# Designing a minibinder for a NUDIX domain-containing protein

The target is a NUDIX domain-containing protein from Lihuaxuella thermophila.

Target sequence: MIKCDVEGVMKVLVQCDMKESFYRFPGGSVEFSESAASAIQRECMEEYNLKIEVGELVAVAERLVEFDGQVHHSVTLFHKATLNDEDCKRECYRHKGYSHVQMLWKTFSESRKRPLYPEGILEHLQKGDNSVAHLVFGLYILRQ

Starting binder sequence: MSIFSRIYALMAGNPRAIDLFDRLQDGEDFSDETIREFLREVRSSARTPSDQQAFEDLLEIVRVLRARARQ

All structures and binding outcomes here are computed predictions, and none is a laboratory measurement.

1. The starting binder has no reliable placement on the target, so neither its loop residue Ser2 nor Arg63 in helix 4 has known partners. What does S2G + R63I do? Predicted affinity stays about level. The placement remains uncertain, and the start stays the running best.

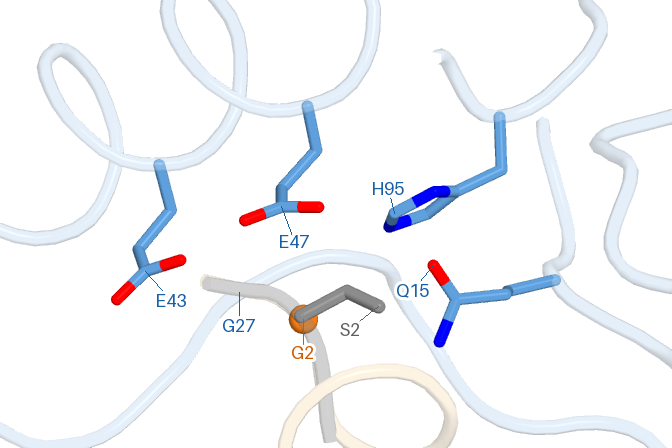
S2G near target Glu43 and Glu47, with the old side chain gray, the new one orange and target residues blue. Only one of the repeated predictions is pictured each time, with dashes for its possible hydrogen bonds; only those that persist from model to model count as bonds in the text.

2. Binder Ser5 in helix 1 and Ile61 in helix 4 also lack dependable contacts. How does S5A + I61Q fare? Predicted binding hardly moves. Swapping polar and nonpolar character at these sites leaves the binder unsettled, and neither change is kept.

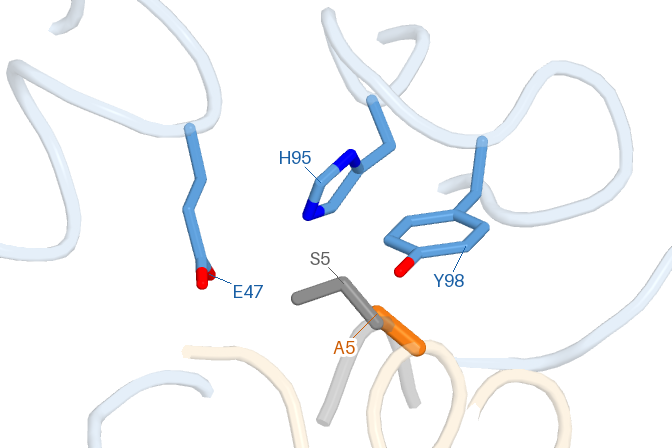
S5A near target Glu47, His95 and Tyr98.

3. What follows from R68F, which puts an aromatic ring in place of a helix 4 arginine with no established partner? Predicted affinity is essentially unchanged. There is still no trustworthy arrangement to interpret, and the start stands.

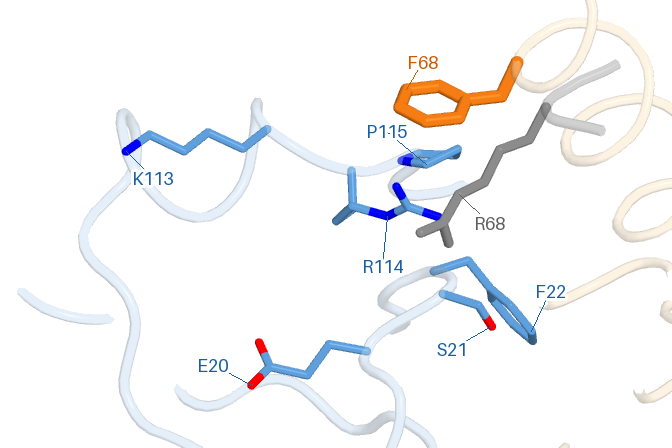
R68F near target Phe22, Arg114 and Pro115.

4. Does E60F, replacing an acid in helix 4 whose contacts are unknown, make a difference? The model registers next to none. The binder's position is still in doubt, and the change is dropped.

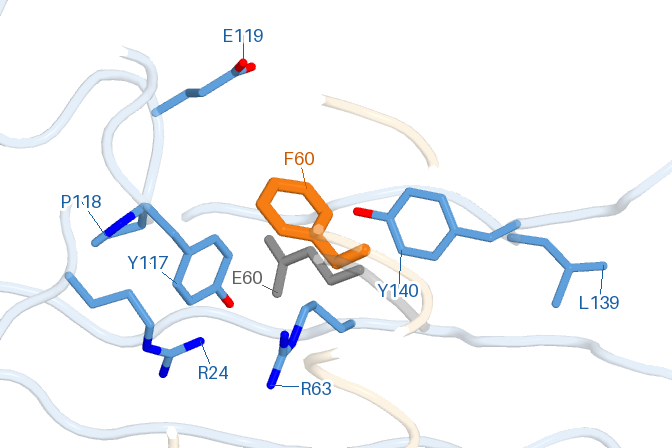
E60F near target Arg24, Arg63 and Leu139.

5. Met1, in the binder's opening loop, has no dependable partner. What does M1Y bring? It is predicted to diminish binding and is discarded. With neither version reliably placed, contacts cannot explain why.

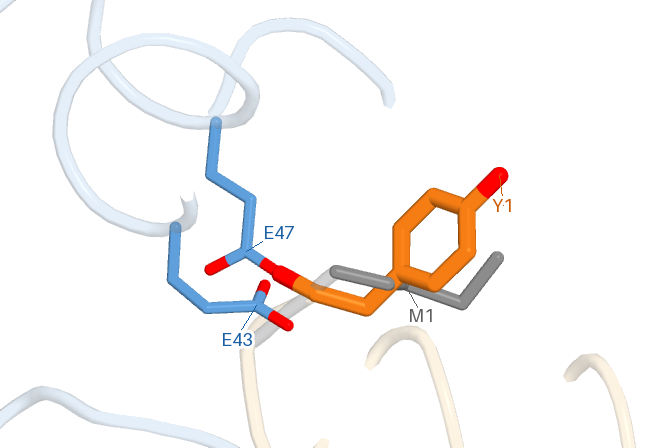
M1Y near target Glu43 and Glu47.

6. How does R36V + R68H do, replacing arginines in helices 3 and 4 that have no assigned contacts? Predicted affinity is much the same. No clear interface emerges, and the start remains the running best.

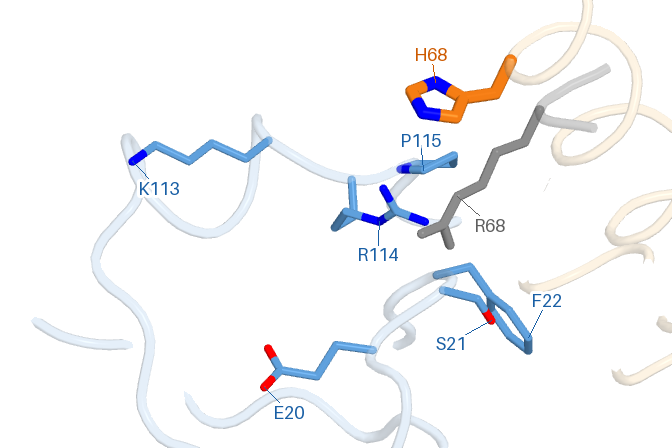
R68H near target Phe22, Arg114 and Pro115.

7. Binder Arg63 still has no known partner. What happens with R63H? The modelled interface improves greatly, making this the running best. The binder now has a credible placement, with His63 against target Leu139 and Ile141. A compact, mostly neutral ring probably suits these hydrophobic residues better than a long, charged arginine. Losing the charge may not suffice, since isoleucine, alongside S2G, brought no gain in step 1.

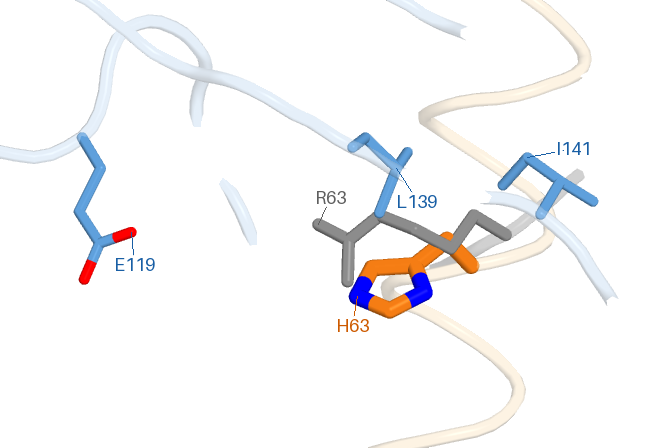
R63H with target Glu119, Leu139 and Ile141.

8. Binder Val64, in helix 4, rests on target Pro115. What is the effect of V64Q? Predicted affinity is higher, and the change is carried forward. Gln64 still meets Pro115, while binder Ile3, Tyr8 and Arg40 gain contact with target Gly28, Val101 and Asp68, respectively, and binder Met1 and Phe4 lose some interactions. The local contact does not explain the gain, though glutamine generally favors a helix more than valine does.

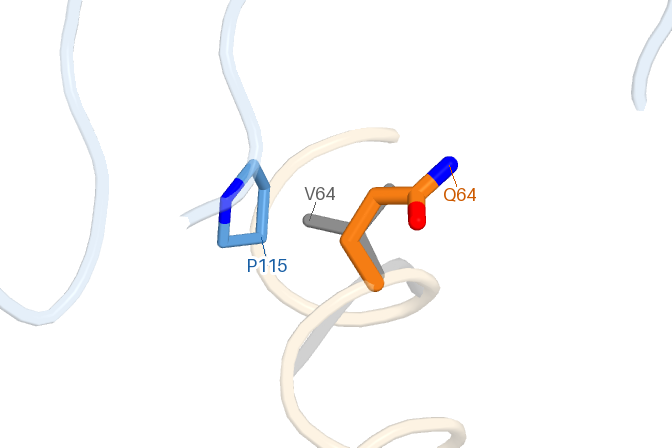
V64Q beside target Pro115.

9. Binder Asp57, in helix 4, forms salt bridges with target Arg24 and Arg63. How does D57Y fare? The modelled interface deteriorates sharply, so Asp57 stays. Tyrosine lies against target Arg63 but makes neither bridge. The arginine pair probably needs a negative charge here, which a neutral ring cannot supply.

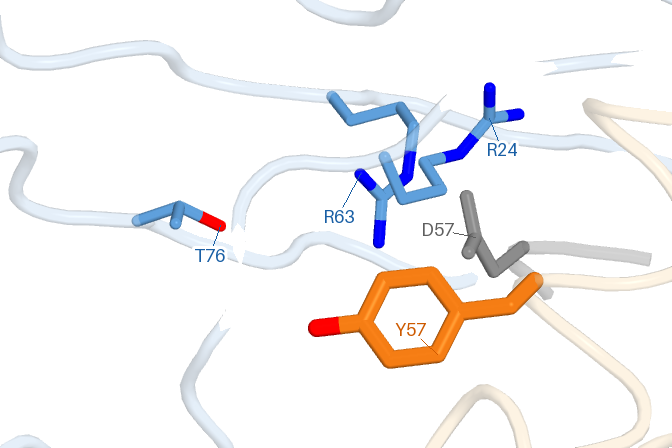
D57Y with target Arg24, Arg63 and Thr76.

10. With binder His63 touching target Leu139 and Ile141, what does H63A do? Predicted affinity is lower, and histidine is retained. Alanine reaches only Leu139, suggesting that this position needs enough bulk to cover both hydrophobic residues.

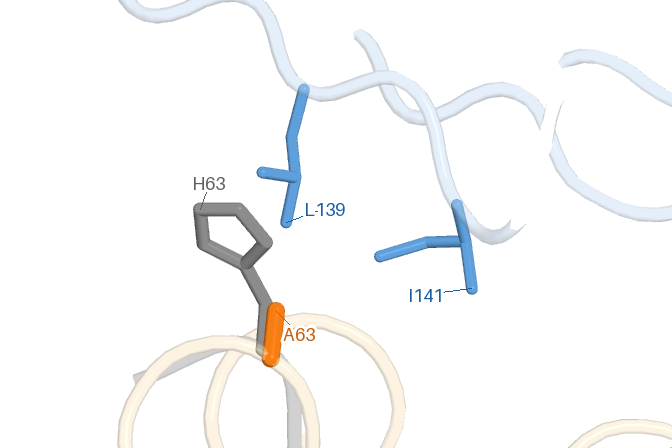
H63A with target Leu139 and Ile141.

11. Binder Asp26, in helix 2, pairs with target Lys19, while binder Leu59, in helix 4, nestles against target Val65, Phe67 and Ile141. What comes of D26Q + L59Y? The pair is predicted to diminish binding and is set aside. Gln26 only grazes Lys19, and Tyr59 loses Ile141. The missing salt bridge, a poorer hydrophobic fit or both could be responsible.

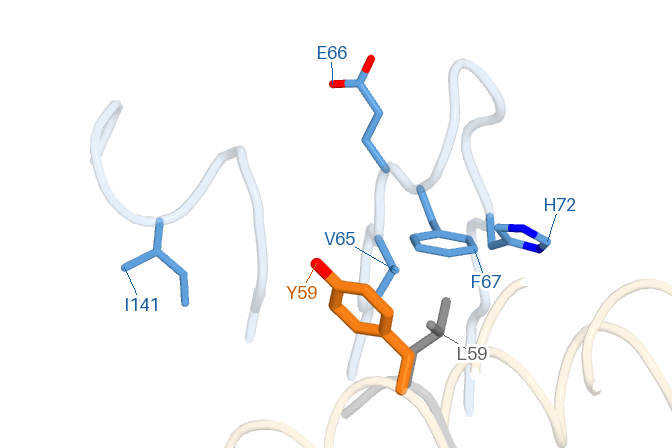
L59Y with target Val65, Phe67 and Ile141.

12. Binder Arg43, in helix 3, touches target Phe67, forms a salt bridge with Asp68 and hydrogen-bonds to Gln70. Does R43Q matter? Predicted affinity barely shifts, and the running best stands. Glutamine keeps the Phe67 contact and the hydrogen bond, while both it and binder Arg40 lose their hold on Asp68. That salt bridge therefore seems dispensable.

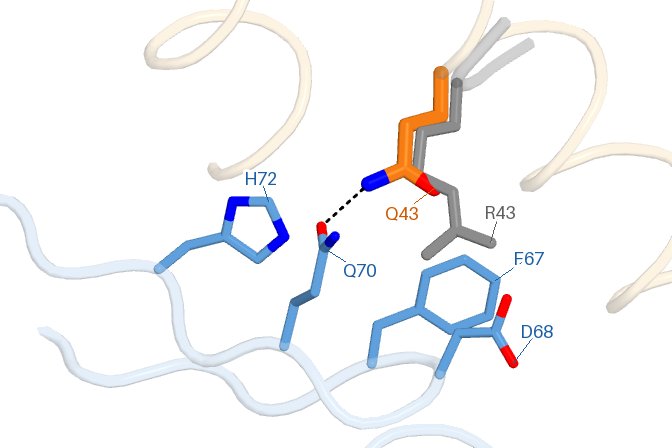
R43Q with target Phe67, Asp68 and Gln70.

13. Binder Glu60 now forms salt bridges with target Arg24 and Arg63 and touches Leu139. What does E60P do? Predicted affinity is far lower, and the change is rejected. Of those partners, proline touches only Arg63. It removes the charge and probably distorts helix 4, so the two effects cannot be separated. The neutral result for E60F in step 4 says little, because that binder had no settled interface to lose.

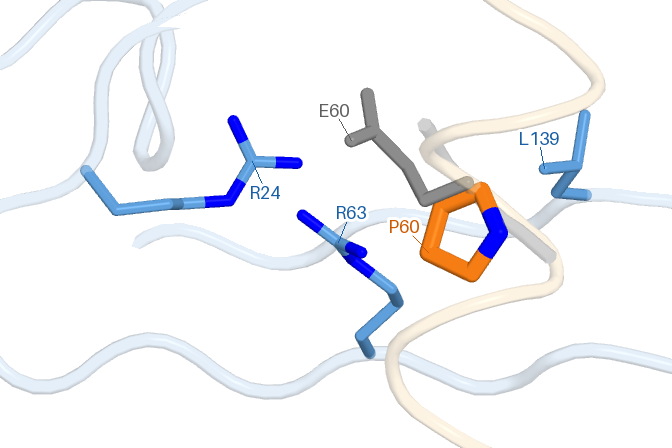
E60P with target Arg24, Arg63 and Leu139.

14. Binder Ser5 hydrogen-bonds to target His95 and touches Tyr98, whereas binder Ala67, in helix 4, has no lasting contact. How does S5V + A67R fare? It is predicted to boost binding and becomes the running best. Val5 gives up the hydrogen bond but sits against target His95, Tyr98 and Val101, while Arg67 finds no steady partner. Fuller nonpolar contact is a plausible reason, though neither change is tested alone.

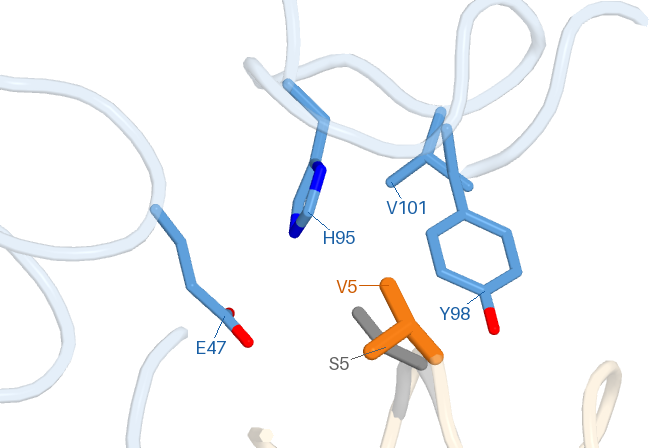
S5V with target His95, Tyr98 and Val101.

15. Binder Asp22, in helix 2, pairs with target Lys19. Binder Glu56, in helix 4, touches target Val65 and His72, forms a salt bridge with Arg63 and hydrogen-bonds to Ser74. What follows from D22G + E56R? The modelled interface deteriorates, and both acids stay. Gly22 holds Lys19 only through a backbone hydrogen bond, and Arg56 keeps only His72. Losing the bridges and placing a positive charge near target Arg63 may both contribute.

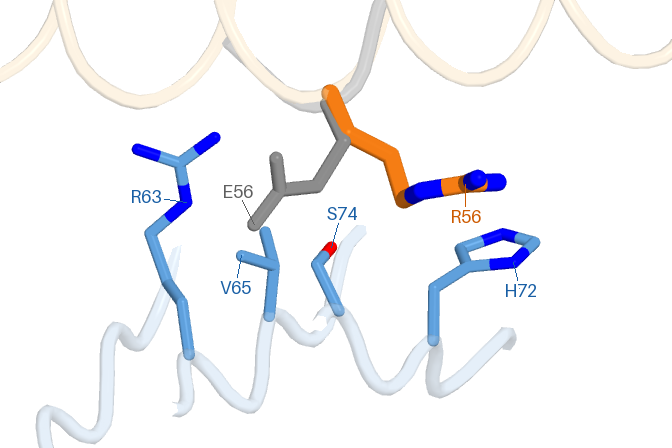
E56R with target Arg63, Val65, His72 and Ser74.

16. Binder Asp32, in helix 3, touches target Leu142, and binder Asp57 bridges target Arg24 and Arg63. What does D32Y + D57Y do? Predicted affinity is much lower, so neither is kept. Tyr32 meets target Leu142 and Arg143, but binder Ile35 and Arg36 lose Leu142. Tyr57 touches Arg24 without a salt bridge. Given step 9, D57Y could account for the drop, leaving the effect of D32Y uncertain.

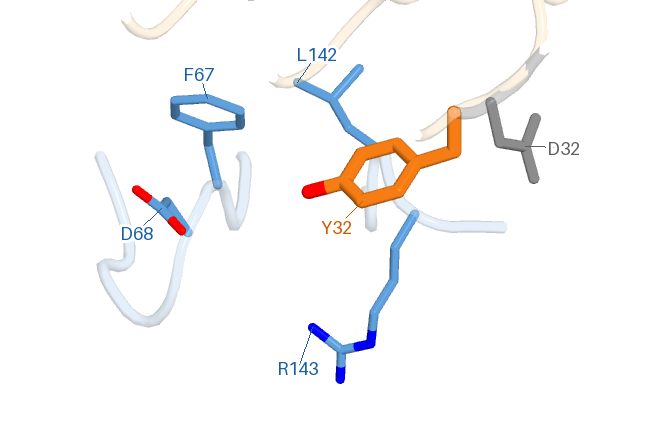
D32Y with target Phe67, Leu142 and Arg143.

17. Binder Ile61 lies against target Phe22 and Arg24. How does I61F fare? It is predicted to diminish binding, and isoleucine stays. Phenylalanine keeps both partners, but the binder's first residues rearrange their contacts: Ser2 loses its hydrogen bond to target Glu47, and Tyr8 loses its packing against target Asp17 and Val101. The larger ring may nudge helix 1 out of position.

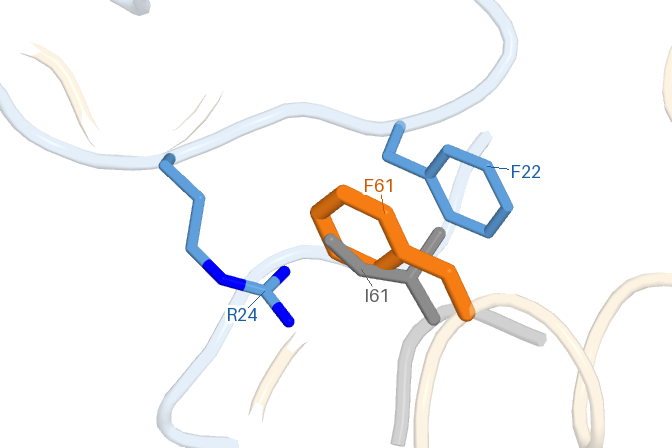
I61F with target Phe22 and Arg24.

The best design overall comes from step 14 and carries S5V + R63H + V64Q + A67R. Its modelled interface is confidently placed, and its predicted affinity is far higher than that of the start.

Final binder sequence: MSIFVRIYALMAGNPRAIDLFDRLQDGEDFSDETIREFLREVRSSARTPSDQQAFEDLLEIVHQLRRRARQ

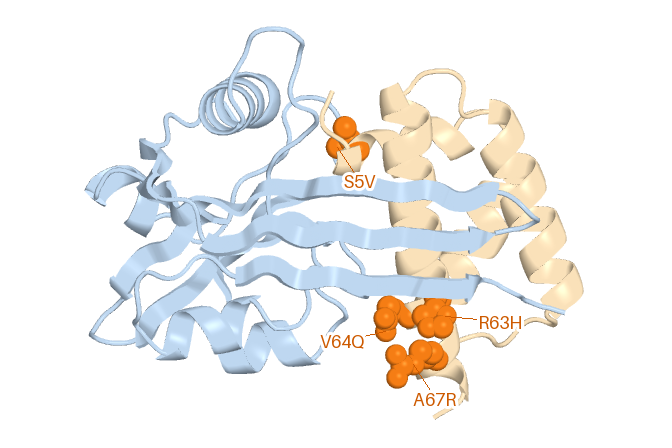
The final complex, with the target pale blue, the binder pale orange and side chains that differ from the start as orange spheres.

The predictions favor a binder whose helix 4 combines negative charge with well-fitted packing. Binder Asp57 and Glu60 pair with target Arg24 and Arg63, and binder Glu56 adds another bridge to that Arg63, with the clearest evidence for an acid at position 57. Binder His63 covers target Leu139 and Ile141, and Gln64 is preferred to valine beside target Pro115. Aliphatic side chains appear to suit binder position 61, against target Phe22, and less certainly position 59, against target Val65, Phe67 and Ile141.

Elsewhere, the models support a small hydrophobic residue at binder position 5, facing target His95, Tyr98 and Val101, and acids at binder positions 22 and 26 for target Lys19, though all this rests on paired changes. Helix 3 covers target Phe67 and Leu142, and its position 43 tolerates glutamine. The predictions argue against tyrosine at binder position 57, proline at 60, phenylalanine at 61 and either alanine or arginine at 63, and more tentatively against a positive charge at 56.